Designing a minibinder against ribosomal protein bS6

The target was small ribosomal subunit protein bS6 from Planctomycetota.

Target sequence: MLQTGTYEGMFVLEPTLAGKDWNKVVEHVHGLATKHGAEILASNKWGDRKLAYEIGGHKRGAYMLLYFKGDTQLVTKIDREAQLSDIVLRHVLVRVEAVPPPEEQVAPVPPSAADRK

Starting binder sequence: MISRYSDDEITLILKRESPNSLYADIYVEFKGKRERFKVYPPNPKSWRLERSPESPEARRKMAAFLLSQ

A model of the two together, with the target as the first chain:
Amino acid sequence: MLQTGTYEGMFVLEPTLAGKDWNKVVEHVHGLATKHGAEILASNKWGDRKLAYEIGGHKRGAYMLLYFKGDTQLVTKIDREAQLSDIVLRHVLVRVEAVPPPEEQVAPVPPSAADRK
Amino acid sequence: MISRYSDDEITLILKRESPNSLYADIYVEFKGKRERFKVYPPNPKSWRLERSPESPEARRKMAAFLLSQ
């Protein structure tokens, strides 16, 4: 019996390529999920942010917020695909009950000097 | 190992007993509610939760915190 779940993915993306060709980066990240049969429910750029510490020599990263629905047995494969990707520097995958309204699919805090990490 | 973030709306504490632990605990205090969730780091650059805060705002702040680790 297949079981489906809804997932929220937040991705920190390699900033040089994200700056040069955002569409390619989006297609890559979407492909990590759709390759395993997931359905993309929503996708948006969450904002460019200063990192708390360098990742791969980068002080900044592009962020992407993705909602997708798929077989819960395939989420670990999606997780592993993201780990192996040179484009995805870091990610968090969280099972959620529902996709929030579009107005809630944005950065959660106003920028501040400390918060511009 | 313990990492902490706090602002006027949320307190987040990530606690991992040892480097070899299969999971870590993240403590989330938001709008007076305190919760604990298991977070699974199959490697140091990825985090996965099978349960999460119901509030989208708390969840996104938690995810941003985890991504900064």
């Amino acid at each position: 019996m297949l079981q489906t779940g809804t997932y929220e993915g937040m991705f920190v993306l390699e900033p040089t390529l994200a700056g040069k060709d955002w569409n390619k980066v989006v297609e890559h990240v979407h492909g990590l999920a759709t390759k395993h049969g997931a359905e993309i429910l929503a996708s948006n750029k969450w904002g460019d942010r200063k990192l708390a510490y360098e990742i791969g020599g980068h002080k900044r990263g592009a962020y992407m917020l993705l909602y997708f629905k798929g077989d819960t047995q395939l989420v670990t494969k999606i997780d592993r695909e993201a780990q192996l990707s040179d484009i995805v520097l870091r990610h968090v995958l969280v099972r959620v009950e529902a996709v929030p309204p579009p107005e809630e699919q944005v950065a959660p805090v106003p920028p501040s000097a400390a918060d511009r990490k | 190992m313990i990492s902490r973030y706090s602002d006027d709306e949320i307190t987040l504490i990530l606690k991992r007993e040892s480097p070899n632990s299969l999971y870590a605990d993240i403590y989330v205090e938001f709008k007076g509610k305190r919760e604990r969730f298991k977070v699974y780091p199959p490697n140091p650059k990825s985090w996965r939760l099978e349960r999460s805060p119901e509030s989208p705002e708390a969840r996104r702040k938690m995810a941003a915190f985890l991504l900064s680790q």

Every structure and outcome here was computed, and no binding was measured.

The first candidate, Ala63Ser, scored about level with the starting design. In the binder's helix, serine rested against target Met10 and Val92 just as alanine had. The added hydroxyl apparently offered little to these nonpolar neighbours, and the mutation was not kept.

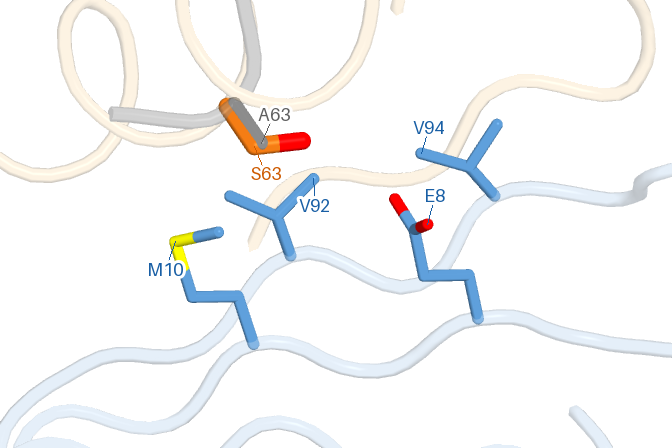
Ala63Ser near target Glu8, Met10, Val92 and Val94, with the old side chain gray, the new one orange and target residues blue. In every panel, a dashed line is a polar contact in that particular model; only those that persist from model to model count as bonds in the text.

Met62Leu + Leu67Met, both in the helix, also made no appreciable difference and was set aside. Position 62 gave up a marginal contact with target Val94. Binder Met67 kept leucine's packing against target Met10, Val12, Arg90 and Val92, but lost the contact with His91 and a backbone hydrogen bond to Arg90. Either hydrophobic side chain seemed acceptable there.

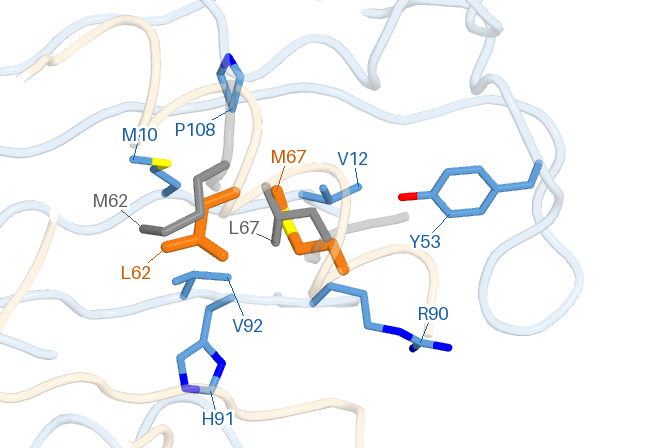
Met62Leu + Leu67Met with target residues including Met10, Val12, Arg90 and Val92.

Glu54Lys + Ser68Glu scored above the starting design, and both mutations were carried forward. Glu54, in a binder loop, had sat near the like charge of target Glu97, which the lysine only grazed. In the helix, position 68 traded a faint contact with target Tyr53 for packing against Ala52 and Ser112. Relief of repulsion, the new packing or both could have helped.

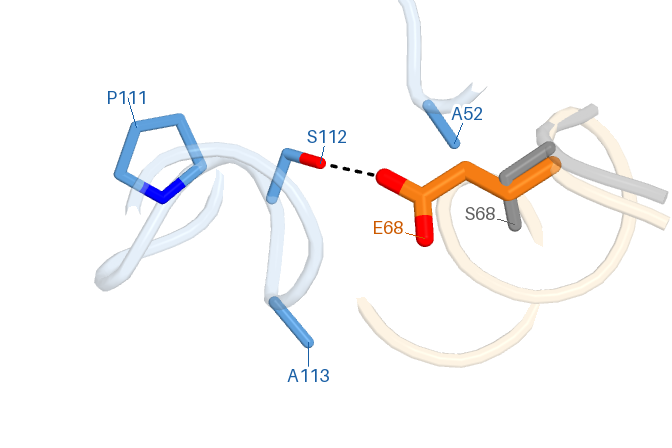
Ser68Glu beside target Ala52, Pro111, Ser112 and Ala113.

Leu49Met gave a better predicted binder and became the best design so far. This position lay in the binder strand that paired with a target strand. Both residues made backbone hydrogen bonds with target Leu93 and Arg95 and leaned on Val94, so the local contacts did not explain the gain. Nearby, binder Arg48 acquired a hydrogen bond to target Thr76, while some contacts elsewhere disappeared.

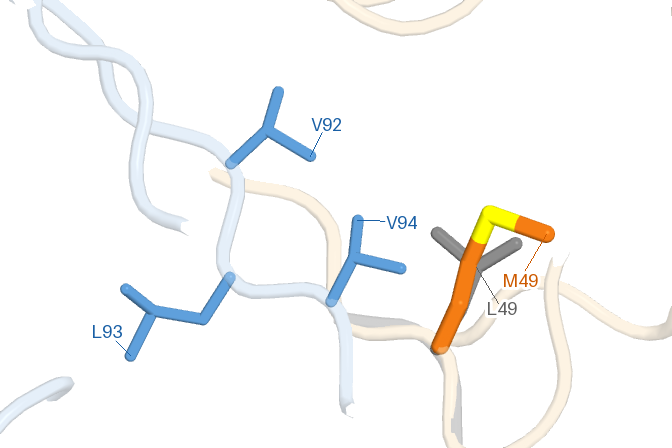
Leu49Met alongside target Val92, Leu93 and Val94.

Glu50Gln scored below the best design so far. In the loop after the pairing strand, glutamate had formed a salt bridge with target Arg95, which glutamine hardly reached. Since the two side chains are similar in size, the negative charge was probably what mattered.

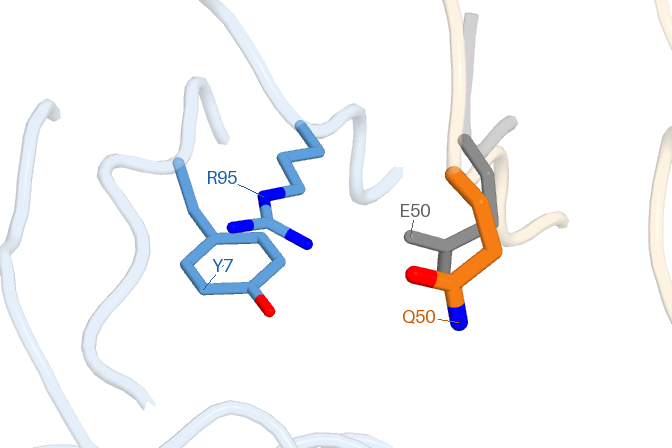
Glu50Gln with target Tyr7 and Arg95.

Leu66Pro was a far poorer predicted binder. Leucine had only brushed target Val92, yet with proline the binder could not be placed reliably on the target. Proline lacks the backbone amide hydrogen used in helical hydrogen bonds, so a disrupted helix was a likelier cause than the loss of that slight contact.

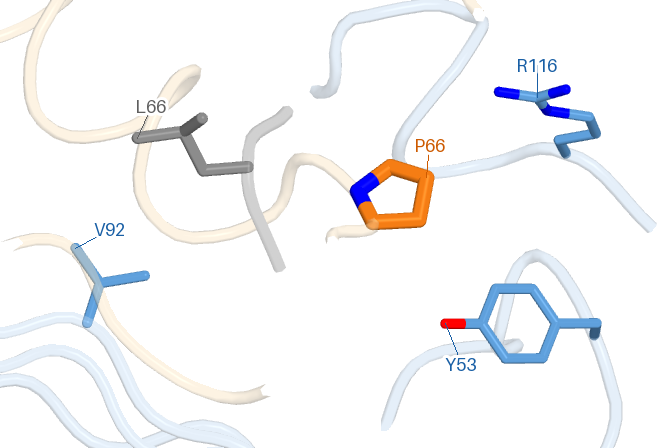
Leu66Pro laid onto the earlier design's pose, near target Tyr53, Val92 and Arg116.

Ser52Gly + Ala63Met scored above the best design so far and replaced it. Loop position 52 lost its hydrogen bond to the backbone of target Arg95. Binder Ala63 had by now been touching only target Met10, whereas methionine also reached Glu8, Gly9, Val92 and Val94. A long, flexible side chain plausibly filled the space between helix and target sheet, although the glycine's share was not tested separately.

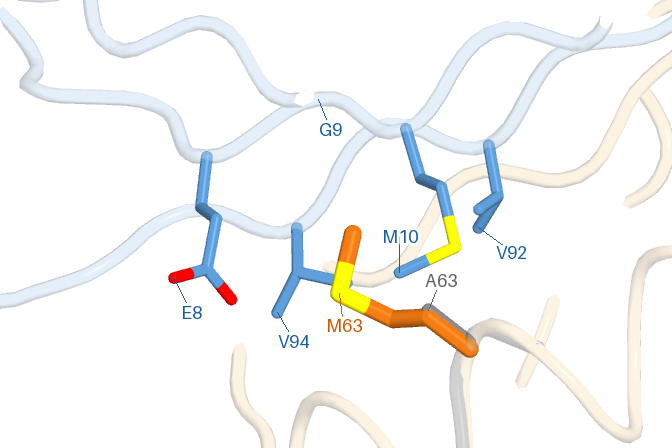
Ala63Met against target Glu8, Gly9, Met10, Val92 and Val94.

With Trp47Phe, the design became a poorer predicted binder. Phenylalanine preserved the strand's backbone hydrogen bonds with target His91 and Leu93 and its packing on Val92. The losses lay elsewhere: binder Pro42 left target Asp79, and binder Arg48 left target Val75 and Thr76. The larger ring may have helped position these neighbours.

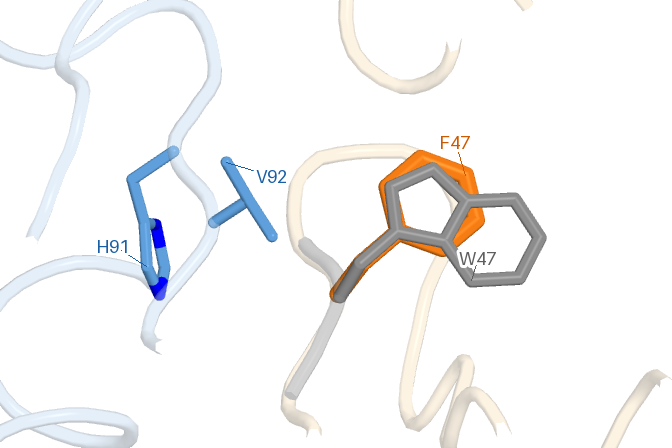
Trp47Phe next to target His91 and Val92.

Glu57Asp + Met62Tyr scored far below the best design so far. In the helix, the shorter aspartate scarcely reached target Ala107, and tyrosine found no lasting partner where methionine had skimmed target Val94. Binder Arg60 also lost contact with target Met10. These modest changes did not readily account for so large a drop, and neither mutation could be blamed alone.

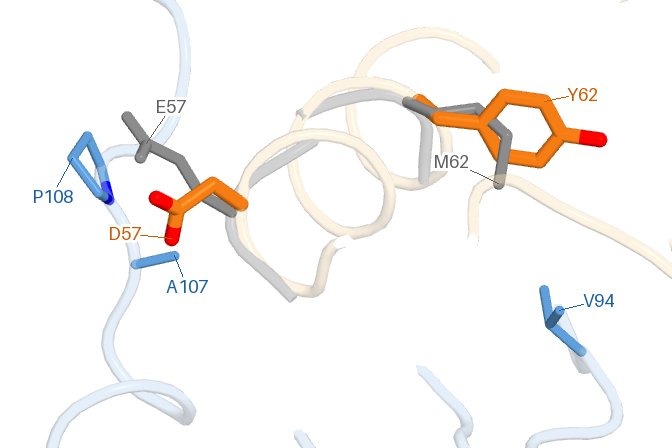
Glu57Asp + Met62Tyr with target Val94, Ala107 and Pro108.

The candidate Thr11Ser + Trp47Phe was a poorer predicted binder. Position 11, in another binder strand, made no persistent target contact with either residue. Phe47 again preserved the strand pairing, while binder Pro42 and Arg48 lost the same contacts as with Trp47Phe alone. That mutation was therefore the likely cause.

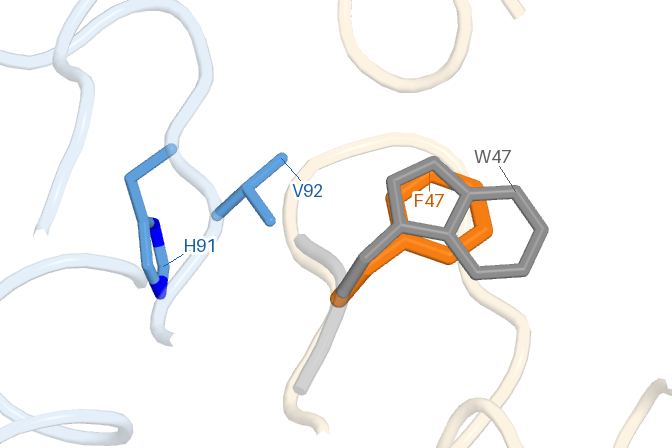
Trp47Phe, from the paired mutations, beside target His91 and Val92.

Ser46Leu + Met63Val scored below the best design so far. In the pairing strand, leucine kept serine's contact with target His91 and added Asp79 and Gln83. Valine at 63 held target Met10 and Val92 but lost Glu8, Gly9 and Val94. Its short reach and weaker preference for helices offered a plausible explanation, though the leucine may also have contributed.

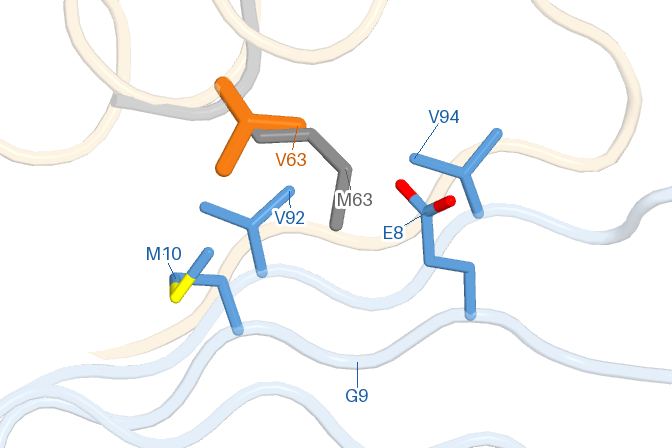
Met63Val facing target Glu8, Gly9, Met10, Val92 and Val94.

Glu57Ala + Arg60Pro also gave a poorer predicted binder. Binder Arg60 had formed a salt bridge with target Glu8, hydrogen-bonded to the backbone of Glu104, and lain against Met10, Trp46, Leu65, Gln105 and Ala107. Proline retained only target Trp46, and alanine at 57 lost target Ala107. Removing arginine's charge and reach probably hurt, and proline may also have strained the helix.

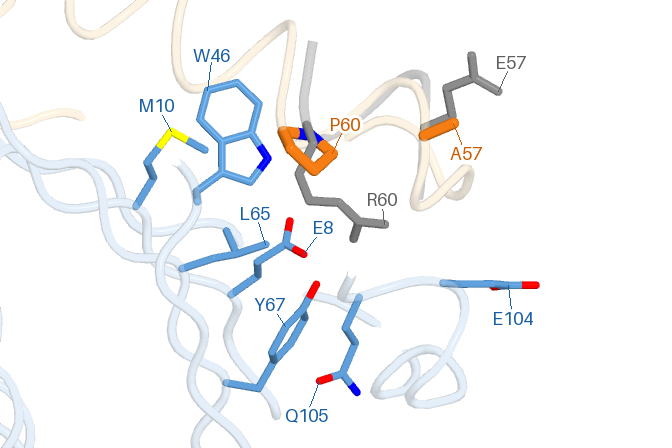
Glu57Ala + Arg60Pro with target residues including Glu8, Met10, Trp46 and Glu104.

Lys45Phe + Leu66Lys scored below the best design so far. From its loop, binder Lys45 had hydrogen-bonded to the backbones of target Gln83, Val88 and His91 and nestled against Gln83, Leu89 and Arg90. Phenylalanine, whose side chain has no hydrogen-bond donor, kept none of this. Helix position 66 lost only a glancing contact with target Val92, making the loop mutation the stronger suspect.

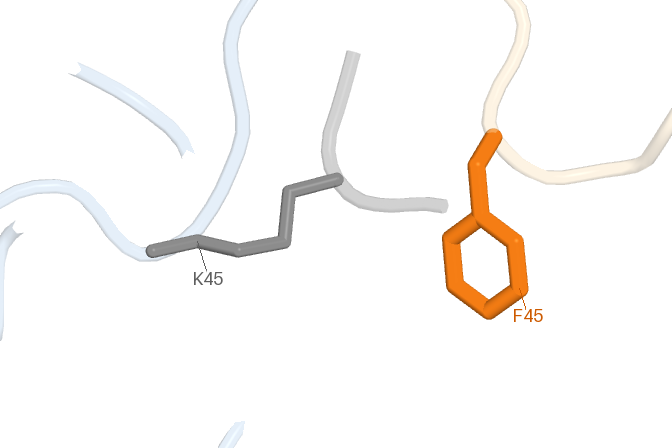
Lys45Phe with the old binder laid onto the new pose and no target residue near enough to draw.

On its own, Glu57Pro produced a poorer predicted binder. Proline lost glutamate's contact with target Ala107, and farther along the helix, binder Glu68 lost its salt bridge to target Arg49. Every replacement at 57 had weakened or removed the Ala107 contact, suggesting that glutamate's length was useful, although proline could also have altered the backbone.

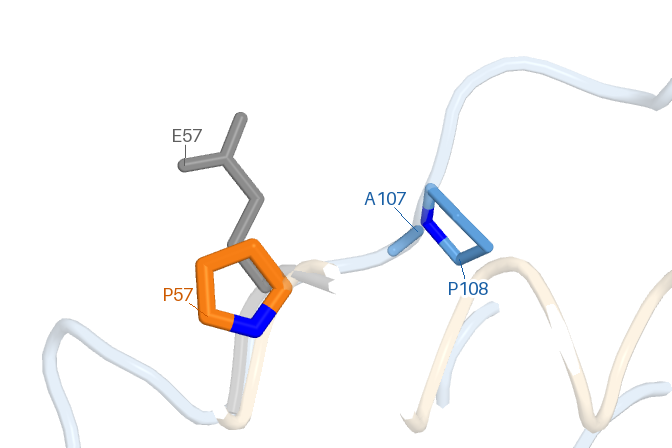
Glu57Pro near target Ala107 and Pro108.

Arg59His scored far below the best design so far. The helix arginine had stretched across target Glu8, Val94 and Val96 and made a salt bridge with Glu8. Histidine managed a hydrogen bond to Glu8 and packing on Val94. Shorter and mostly uncharged, it apparently could not both cover the valines and pair with the acid.

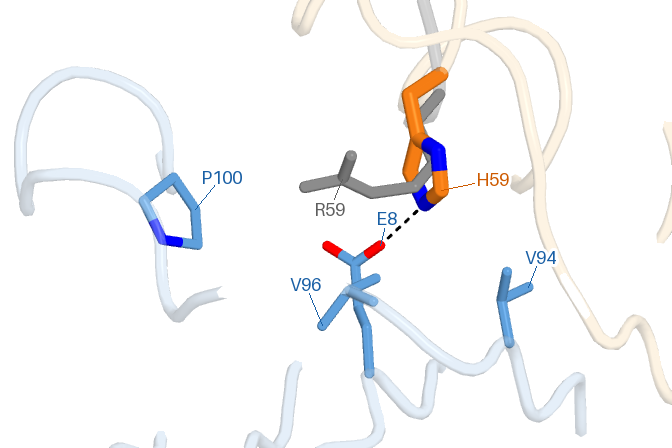
Arg59His among target Glu8, Val94, Val96 and Pro100.

Pro42Leu + Lys61Arg scored on a par with the best design so far and was not adopted. In the loop, leucine kept proline's contact with target Asp79 and added a backbone hydrogen bond to Gln83. In the helix, arginine lost lysine's contact with target Pro110. Binder Ser46 gained hydrogen bonding to target His91 as binder Lys45 lost it, so gains and losses may have cancelled.

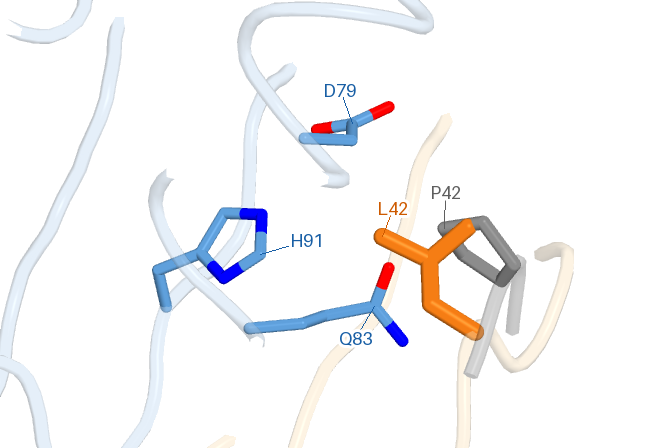
Pro42Leu with target Asp79, Gln83 and His91.

Pro44Tyr + Glu50Pro was a poorer predicted binder than the best design so far. Loop position 44, formerly just within reach of target Gln83, gained a backbone hydrogen bond to target Arg90. Proline at 50 forfeited the salt bridge with target Arg95. Glu50Gln had done the same, pointing to that charge pair as a likely cause.

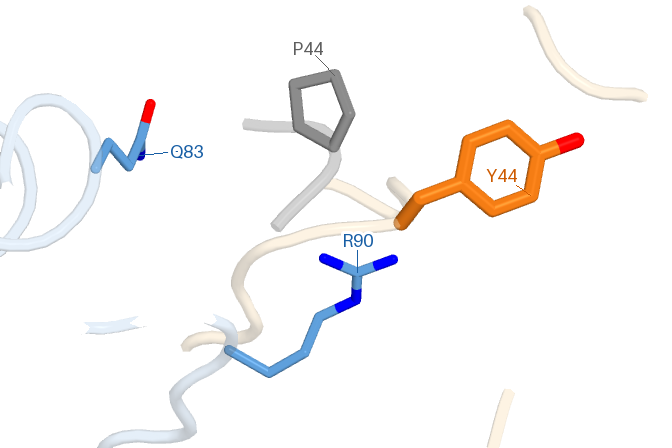
Pro44Tyr beside target Gln83 and Arg90.

The best design overall carried Leu49Met + Ser52Gly + Glu54Lys + Ala63Met + Ser68Glu. It scored far above the starting design, and its interface was predicted with confidence.

Final binder sequence: MISRYSDDEITLILKRESPNSLYADIYVEFKGKRERFKVYPPNPKSWRMERGPKSPEARRKMMAFLLEQ

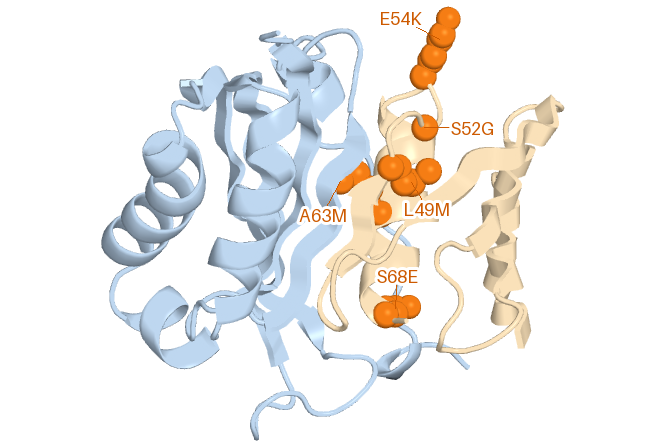
The whole final complex, with the target pale blue, the binder pale orange and side chains that differ from the start as orange spheres.

The predictions favored a binder that paired its backbone at positions 45, 47 and 49 with target His91, Leu93 and Arg95. Along that stretch they preferred lysine at 45 for hydrogen bonding to the target backbone, tryptophan over phenylalanine at 47, and methionine over leucine at 49. Complementary charges lined the pairing, with binder Arg48 meeting target Asp79 and binder Glu50 meeting target Arg95.

On the helix, the predictions favored long side chains: arginines at 59 and 60 to reach target Glu8 across nonpolar surface, methionine at 63 and leucine or methionine at 67 over target Met10 and Val92, and glutamate at 57. Binder Gly52, Lys54, Met63 and Glu68 each arrived as part of a pair, so their individual value remained uncertain. The changes to avoid, as modelled, were putting proline in the helix, removing the charge at 50 or 59, and shortening side chains that reached across to the target.